Redesigning a minibinder for a Bacillaceae HEAT repeat domain-containing protein

Target sequence: MIYIKVEVKFMNRDQALFILRKYSPMPDEEDLTEGMIDEFASAIEYFGDNPDPSYIEAIMMTFSLDDLYGVYDHAVDVLRNFTNEQVIPHLIEAIQNKHERRRYWGTEIAKFFPDEKLISSLSTCINDPNEEIRAYAIFALNCIGHKSVLPMLHERLAKEQDEEVFEELKNAISKLEKI

Starting binder: DDDRLERLFERVIRLFLRRLPDDDSPFFDRRYLRRFEKFADYYSRRFNGDRDFSRDFRRDFLRRAP

The predicted pose of the binder on its target:
Amino acid sequence: MIYIKVEVKFMNRDQALFILRKYSPMPDEEDLTEGMIDEFASAIEYFGDNPDPSYIEAIMMTFSLDDLYGVYDHAVDVLRNFTNEQVIPHLIEAIQNKHERRRYWGTEIAKFFPDEKLISSLSTCINDPNEEIRAYAIFALNCIGHKSVLPMLHERLAKEQDEEVFEELKNAISKLEKI
Amino acid sequence: DDDRLERLFERVIRLFLRRLPDDDSPFFDRRYLRRFEKFADYYSRRFNGDRDFSRDFRRDFLRRAP
Repeated sequence: MIYIKVEVKFMNRDQALFILRKYSPMPDEEDLTEGMIDEFASAIEYFGDNPDPSYIEAIMMTFSLDDLYGVYDHAVDVLRNFTNEQVIPHLIEAIQNKHERRRYWGTEIAKFFPDEKLISSLSTCINDPNEEIRAYAIFALNCIGHKSVLPMLHERLAKEQDEEVFEELKNAISKLEKI
Repeated sequence: DDDRLERLFERVIRLFLRRLPDDDSPFFDRRYLRRFEKFADYYSRRFNGDRDFSRDFRRDFLRRAP
């Protein structure tokens, strides 16, 4: 099948930004088409090839589903080209967001930007109702490597019922106690 | 179209393969592998490719893991 791809091969900055804004948030998975995924993937590819820190917020705002067939993973890789100073303000917003899926990606991404500025926001996620968000936050706090979180990790360990989160807590506590 | 999709696919494969050796958490590895398998299944259907495509990628992916 041949799509009409007038602008995808010749994407420019305005078109890429328009697409990011169109998908902030992404439609629910049941409403997604291959064309929507391809269009979004093309914008991420453009931004990967043409890095500009002014687009970091726009990319971060697209994370609203659990998964996007590798395109979200590509978007994370694009974000890794930027500095902690450039990304952290937008990570704090995502980690503290009322939308669970934005917190999910915020905490998953945070491990790539270890910085003490993230401790406060990540700490709010140690007791998140979602076990994956708890595990991601604990791992990211361990990557930062600051002993100040140890009391909160011990407190959570005592009541944690998810086996995978429990193991992540033990690992984080063990590593942090050795600093 | 198909050529662009193949380049995207190859880039994402390289991303998944590059990241795994640097992750020292079994929790992340399992989640990352699940996302990789879903990606592989999705794009193998779109390429009209070998029905074993995701199995071949999984095998090659695990062979490179430490």

All structures and binding changes here are computed predictions, not lab measurements.

Round 1. Is the R18Q, F27L, R30Y variant a weaker or stronger partner for the target?

Result: Much weaker, the model predicts. In the starting binder, Arg18 and Arg30 form salt bridges with the target's Asp77 and Glu164, while Phe27 rests against Glu132, Ala135, Tyr136 and Glu164. Removing two positive charges and a ring plausibly costs grip, but the variant cannot be placed reliably.

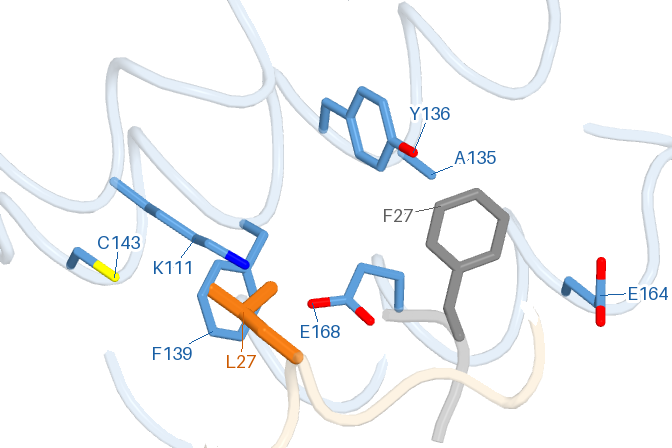
F27L overlaid on the earlier pose near target Ala135, Tyr136 and Phe139, with the old side chain gray, the new orange and the target blue. Each close-up shows one of several predicted models, with close polar atoms joined by dashes; only those that persist from model to model count as bonds in the text.

Round 2. Does the combination L5M, F16R, R31K leave binding intact?

Result: No, predicted binding falls sharply. Binder Leu5 only grazes the target, but Phe16 lies against target Asp73, and Arg31 pairs with both Glu132 and Glu164. Lysine may span those acids less well, though there is no dependable pose to check.

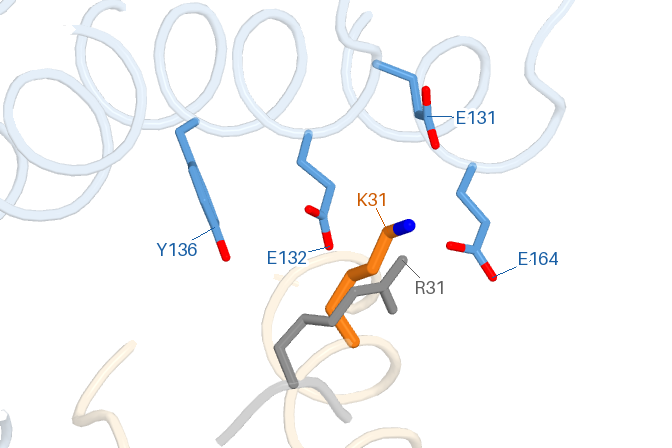
R31K beside target Glu132 and Glu164.

Round 3. Briefly: V12L, R35K, R46Y and binding?

Result: Heavily impaired in the prediction, with no clear pose. Binder Val12 sits on target Gly70, Arg35 bridges Asp73 and Glu108, and Arg46 bridges Glu34 and Asp38. Leucine may crowd the first site, and tyrosine lacks the charge for the last.

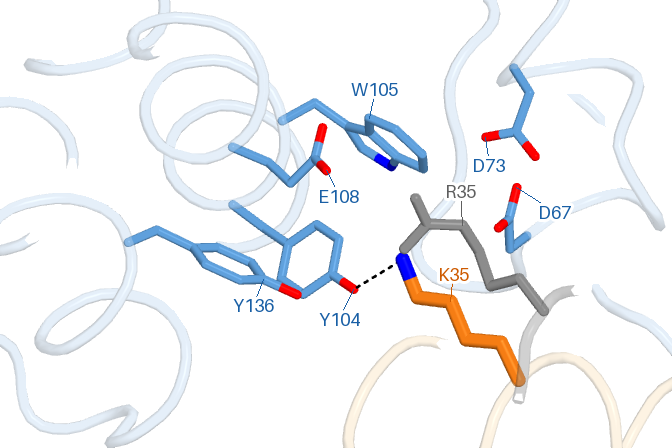
R35K among target Asp67, Asp73 and Glu108.

Round 4. Is the D24E, F27H variant a weaker or stronger partner?

Result: Far weaker, as modelled, and its placement is uncertain. The binder's loop residue Asp24 hardly reaches target Phe139, so suspicion falls on Phe27. Histidine is more polar and may suit the Ala135 and Tyr136 patch poorly.

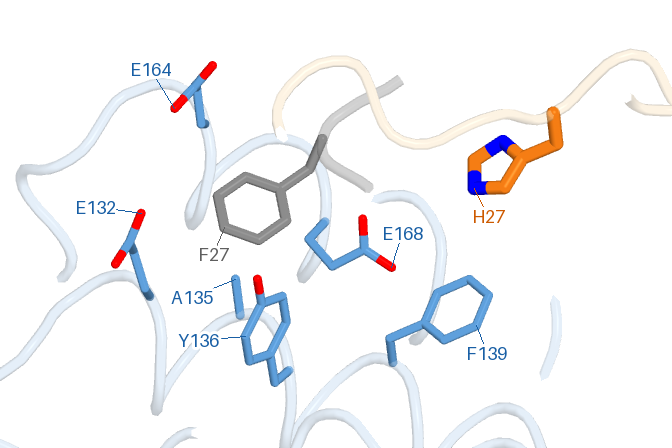
F27H overlaid on the earlier pose near target Ala135 and Tyr136.

Round 5. Does binding survive R19I, S25V and R30H?

Result: No, it is predicted to drop steeply, and no pose is trustworthy. Binder Arg19 and Arg30 pair with target Glu108 and Glu164, and Ser25 hydrogen bonds to Glu168. All three replacements are poorer partners for acids, a likely cause.

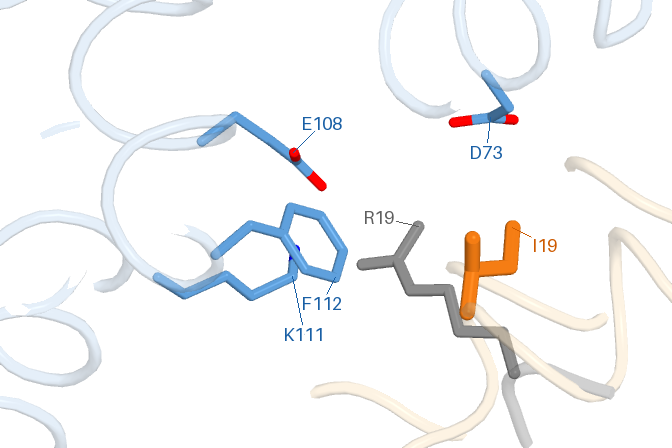
R19I near target Glu108, Lys111 and Phe112.

Round 6. Briefly: R4F, R35K, F39I and binding?

Result: Essentially no predicted effect, so the starting binder remains the running best. Binder Phe4 rests against target Lys5 and Asp38, ending the like-charge encounter between Arg4 and Lys5. Ile39 keeps the old ring's contact with Tyr69 and adds Gly70. Lys35 holds Asp73 but lets go of Asp67 and Glu108. Gains and losses may cancel, and R35K alone seems unlikely to explain round 3.

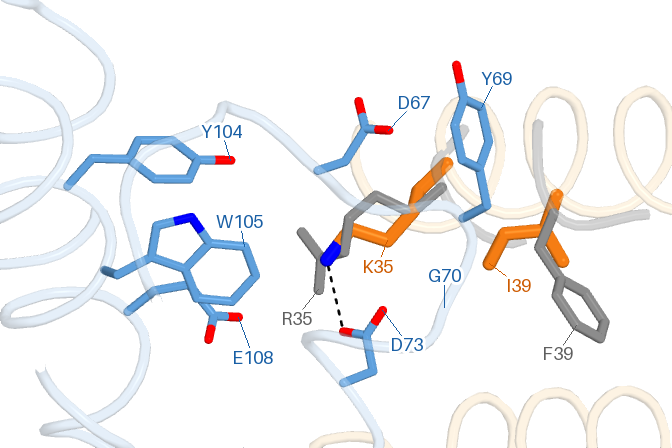
R35K and F39I near target Tyr69, Gly70 and Asp73.

Round 7. Is the R19T, F27D, F28S variant weaker or stronger?

Result: Much weaker, by prediction, with no credible pose. The binder's Phe27 and Phe28 together cover target Tyr136 and Phe139. Small polar replacements probably leave that patch bare, while Asp27 would face acids and Thr19 cannot keep the salt bridge to Glu108.

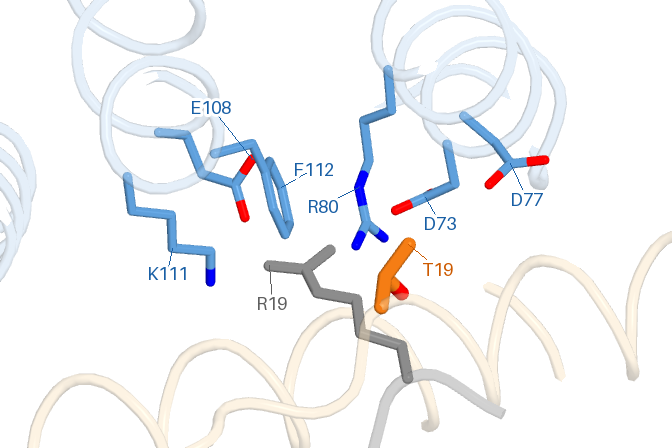
R19T overlaid on the earlier pose near target Glu108, Lys111 and Phe112.

Round 8. Does the set F28Y, Y32T, R46K leave binding intact?

Result: No, it impairs modelled binding, and the binder shifts. Its Phe28 nestled among target Glu108, Lys111, Tyr136 and Phe139, whereas Tyr28 merely brushes Phe139. Lys46 loses the bridges to Glu34 and Asp38. Thr32, replacing a tyrosine that grazed Asp73, gains a hydrogen bond to Lys111, apparently too little compensation.

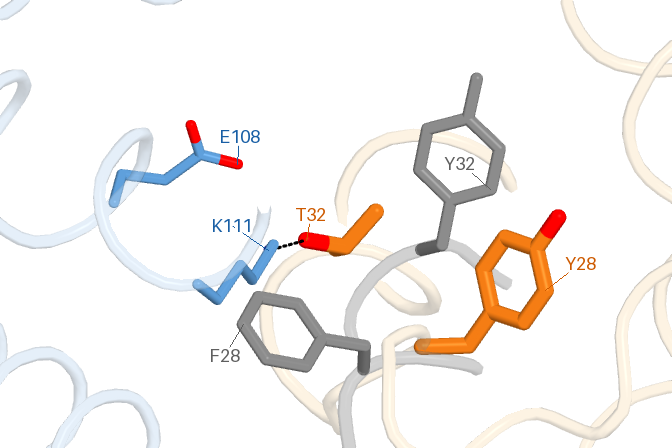
F28Y and Y32T near target Glu108 and Lys111, with the old binder overlaid on the new pose.

Round 9. Briefly: V12I, D23G, R46H and binding?

Result: Impaired, the model says. Binder Ile12 still sits on target Gly70, and Gly23 gives up only faint contacts with Lys111 and Phe139. His46 hydrogen bonds to Glu34 but forms neither of arginine's salt bridges, which looks like the main cost.

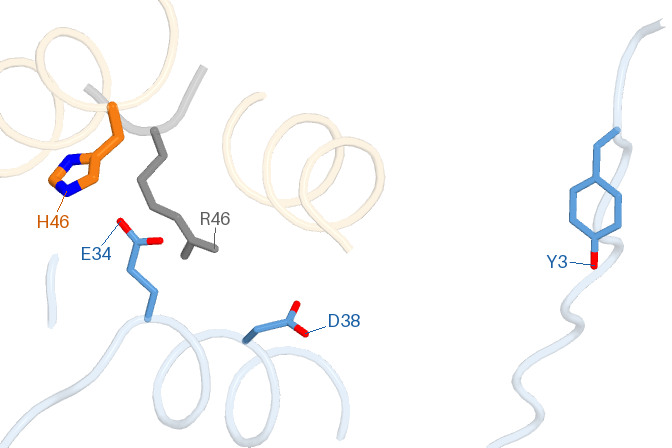
R46H beside target Glu34 and Asp38.

Round 10. Is the F16E, R19V variant a weaker or stronger partner?

Result: Far weaker, computationally, and not reliably placed. Binder Glu16 would bring a negative charge beside target Asp73, while Val19 removes the positive charge facing Glu108. Both seem ill suited to this acidic surface.

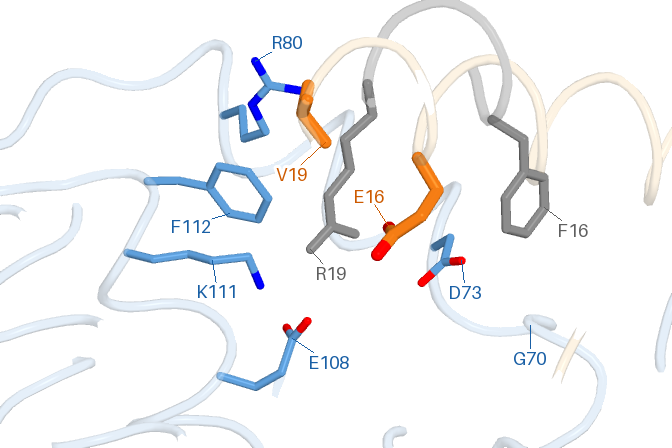
R19V and F16E near target Asp73 and Glu108.

Round 11. Does binding hold up under K38L and Y42F?

Result: No, the predicted loss is large, and the pose is unresolved. Binder Lys38 pairs with target Glu29 and Asp67, which leucine cannot do. Phe42 keeps the ring that lay against Ile37 and Tyr69, making the lost charge the likelier cause.

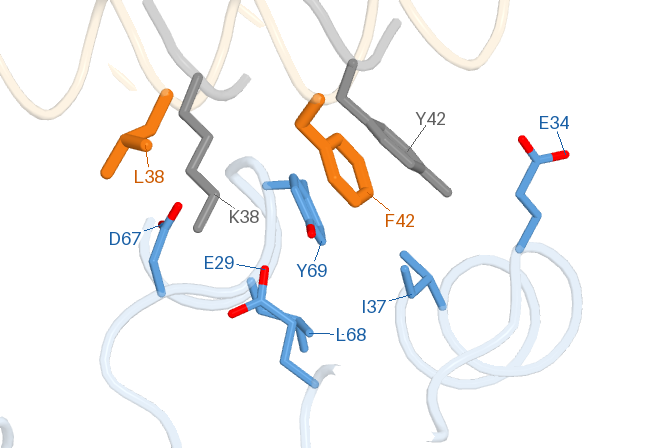
K38L and Y42F overlaid on the earlier pose near target Glu29, Ile37, Asp67 and Tyr69.

Round 12. Briefly: F16H, S25W, R35F and binding?

Result: Severely impaired, as computed, with no convincing pose. Binder Phe35 cannot form arginine's salt bridges with target Asp73 and Glu108. Tryptophan may crowd Ser25's place by Phe139, and His16 makes the contact at Asp73 more polar.

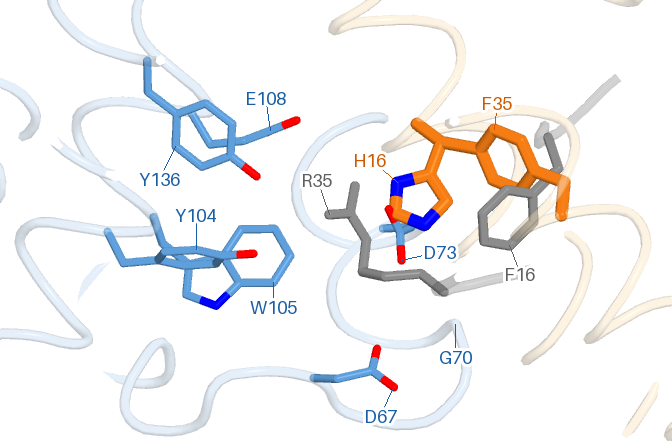
R35F and F16H overlaid on the earlier pose near target Asp73 and Glu108.

Round 13. Is the D1M, F28V, R35H variant weaker or stronger?

Result: Weaker, the prediction suggests, though its pose is uncertain. Binder Asp1 has no lasting target contact. Val28 may be too small to cover target Tyr136 and Phe139, and the mostly neutral His35 is probably a poor match for Asp73.

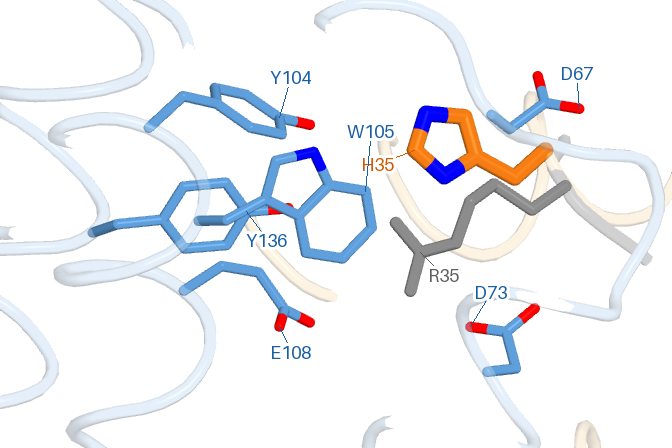
R35H among target Asp67, Asp73 and Glu108.

Round 14. Does the trio F28W, R31D, Y42W leave binding intact?

Result: No, modelled binding suffers badly, and no placement is dependable. Binder Asp31 would likely repel target Glu132 and Glu164, which arginine attracted. The tryptophans may also be too bulky for their sites by Tyr136 and Tyr69.

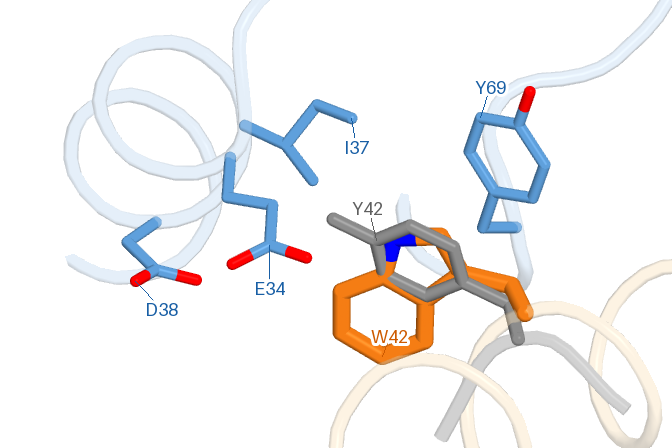
Y42W overlaid on the earlier pose near target Ile37 and Tyr69.

Round 15. Briefly: L8R, F28I and binding?

Result: Greatly improved in the prediction, making this the running best. Binder Leu8, in the first helix, touched only target Ala41. Arg8 keeps that contact, forms salt bridges with Asp38 and Glu45, and hydrogen bonds to Ser42. Ile28 loses touch with Glu108 but still covers Lys111, Tyr136 and Phe139. Arginine's new partners offer the clearest explanation, although neither substitution was tried alone.

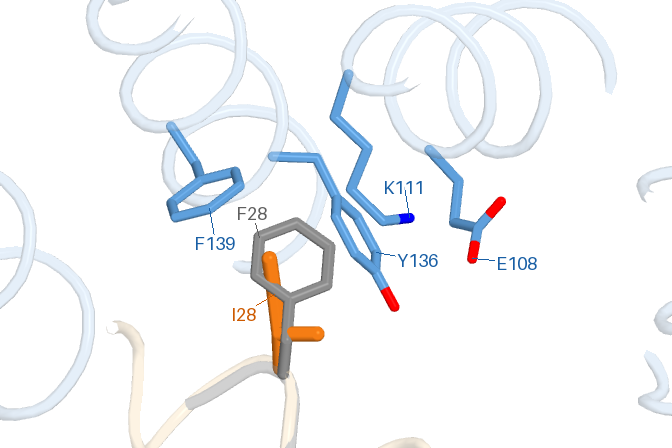
F28I against target Lys111, Tyr136 and Phe139.

Round 16. With L8R and F28I carried forward, is the L15P, R34S variant weaker or stronger?

Result: Much weaker, the model indicates. Binder Leu15 lay against target His74 and Asp77, whereas Pro15 contacts Asp73 instead and may distort the first helix. Ser34 gives up arginine's salt bridge with Glu132.

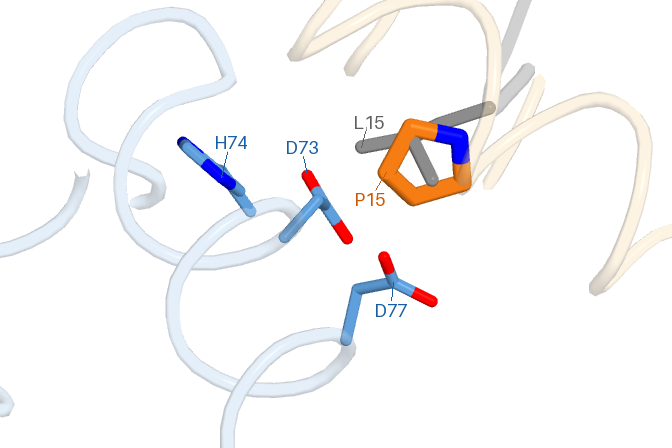
L15P near target Asp73, His74 and Asp77.

Round 17. Does the set V12I, D23T, K38R leave binding intact?

Result: Yes, and it improves predicted binding, giving a new running best. Binder Ile12 reaches target Val71 as well as Gly70. Arg38 keeps lysine's bridges to Glu29 and Asp67 and adds contact with Tyr69. Thr23 drops a faint contact with Phe139. Snugger packing may explain the gain, but V12I also appeared in round 9's weaker variant, so it cannot be credited alone.

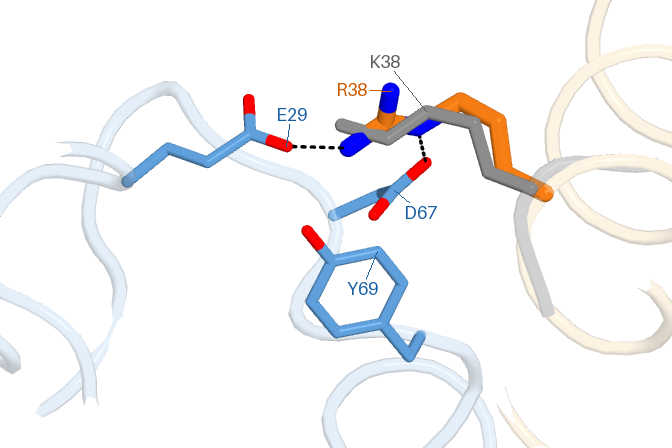
K38R beside target Glu29, Asp67 and Tyr69.

The best design overall carries L8R, V12I, D23T, F28I and K38R. It is predicted to bind far better than the starting binder, with a confidently modelled interface.

Final binder: DDDRLERRFERIIRLFLRRLPDTDSPFIDRRYLRRFERFADYYSRRFNGDRDFSRDFRRDFLRRAP

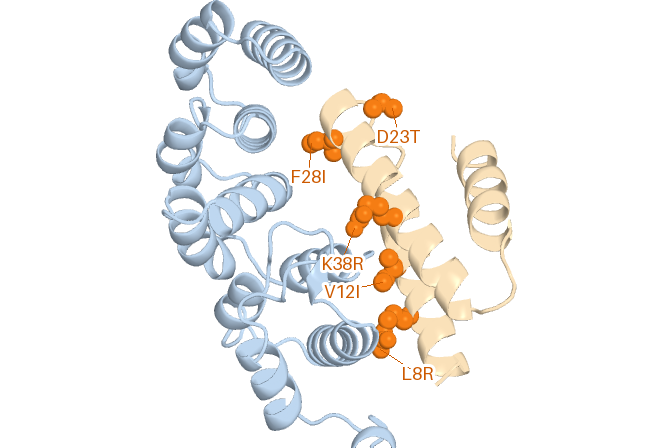
The final complex, with the target pale blue, the binder pale orange and the changed side chains as orange spheres.

The predictions favor a binder that meets this target's many acids with positive charge. On the first helix, Arg8 pairs with target Asp38 and Glu45, Arg18 with Asp77, and Arg19 with Asp73. On the second, arginines at 30, 31 and 34 serve Glu132 and Glu164, Arg35 serves Asp73 and Glu108, Arg38 serves Glu29 and Asp67, and Arg46 serves Glu34 and Asp38.

Between the charges, they favor well-fitted hydrophobic side chains: binder Ile12, Leu15 and Phe16 along the target stretch from Gly70 to Asp77, Phe27 and Ile28 over Tyr136 and Phe139, and Phe39 and Tyr42 against Tyr69. In the loop, binder Ser25 supplies a hydrogen bond to Glu168.

The models argue against placing acids opposite acids, removing the salt-bridging charges, putting proline inside the first helix, or using very small or very bulky side chains at binder position 28. Because substitutions always came in groups, each of these preferences is an inference.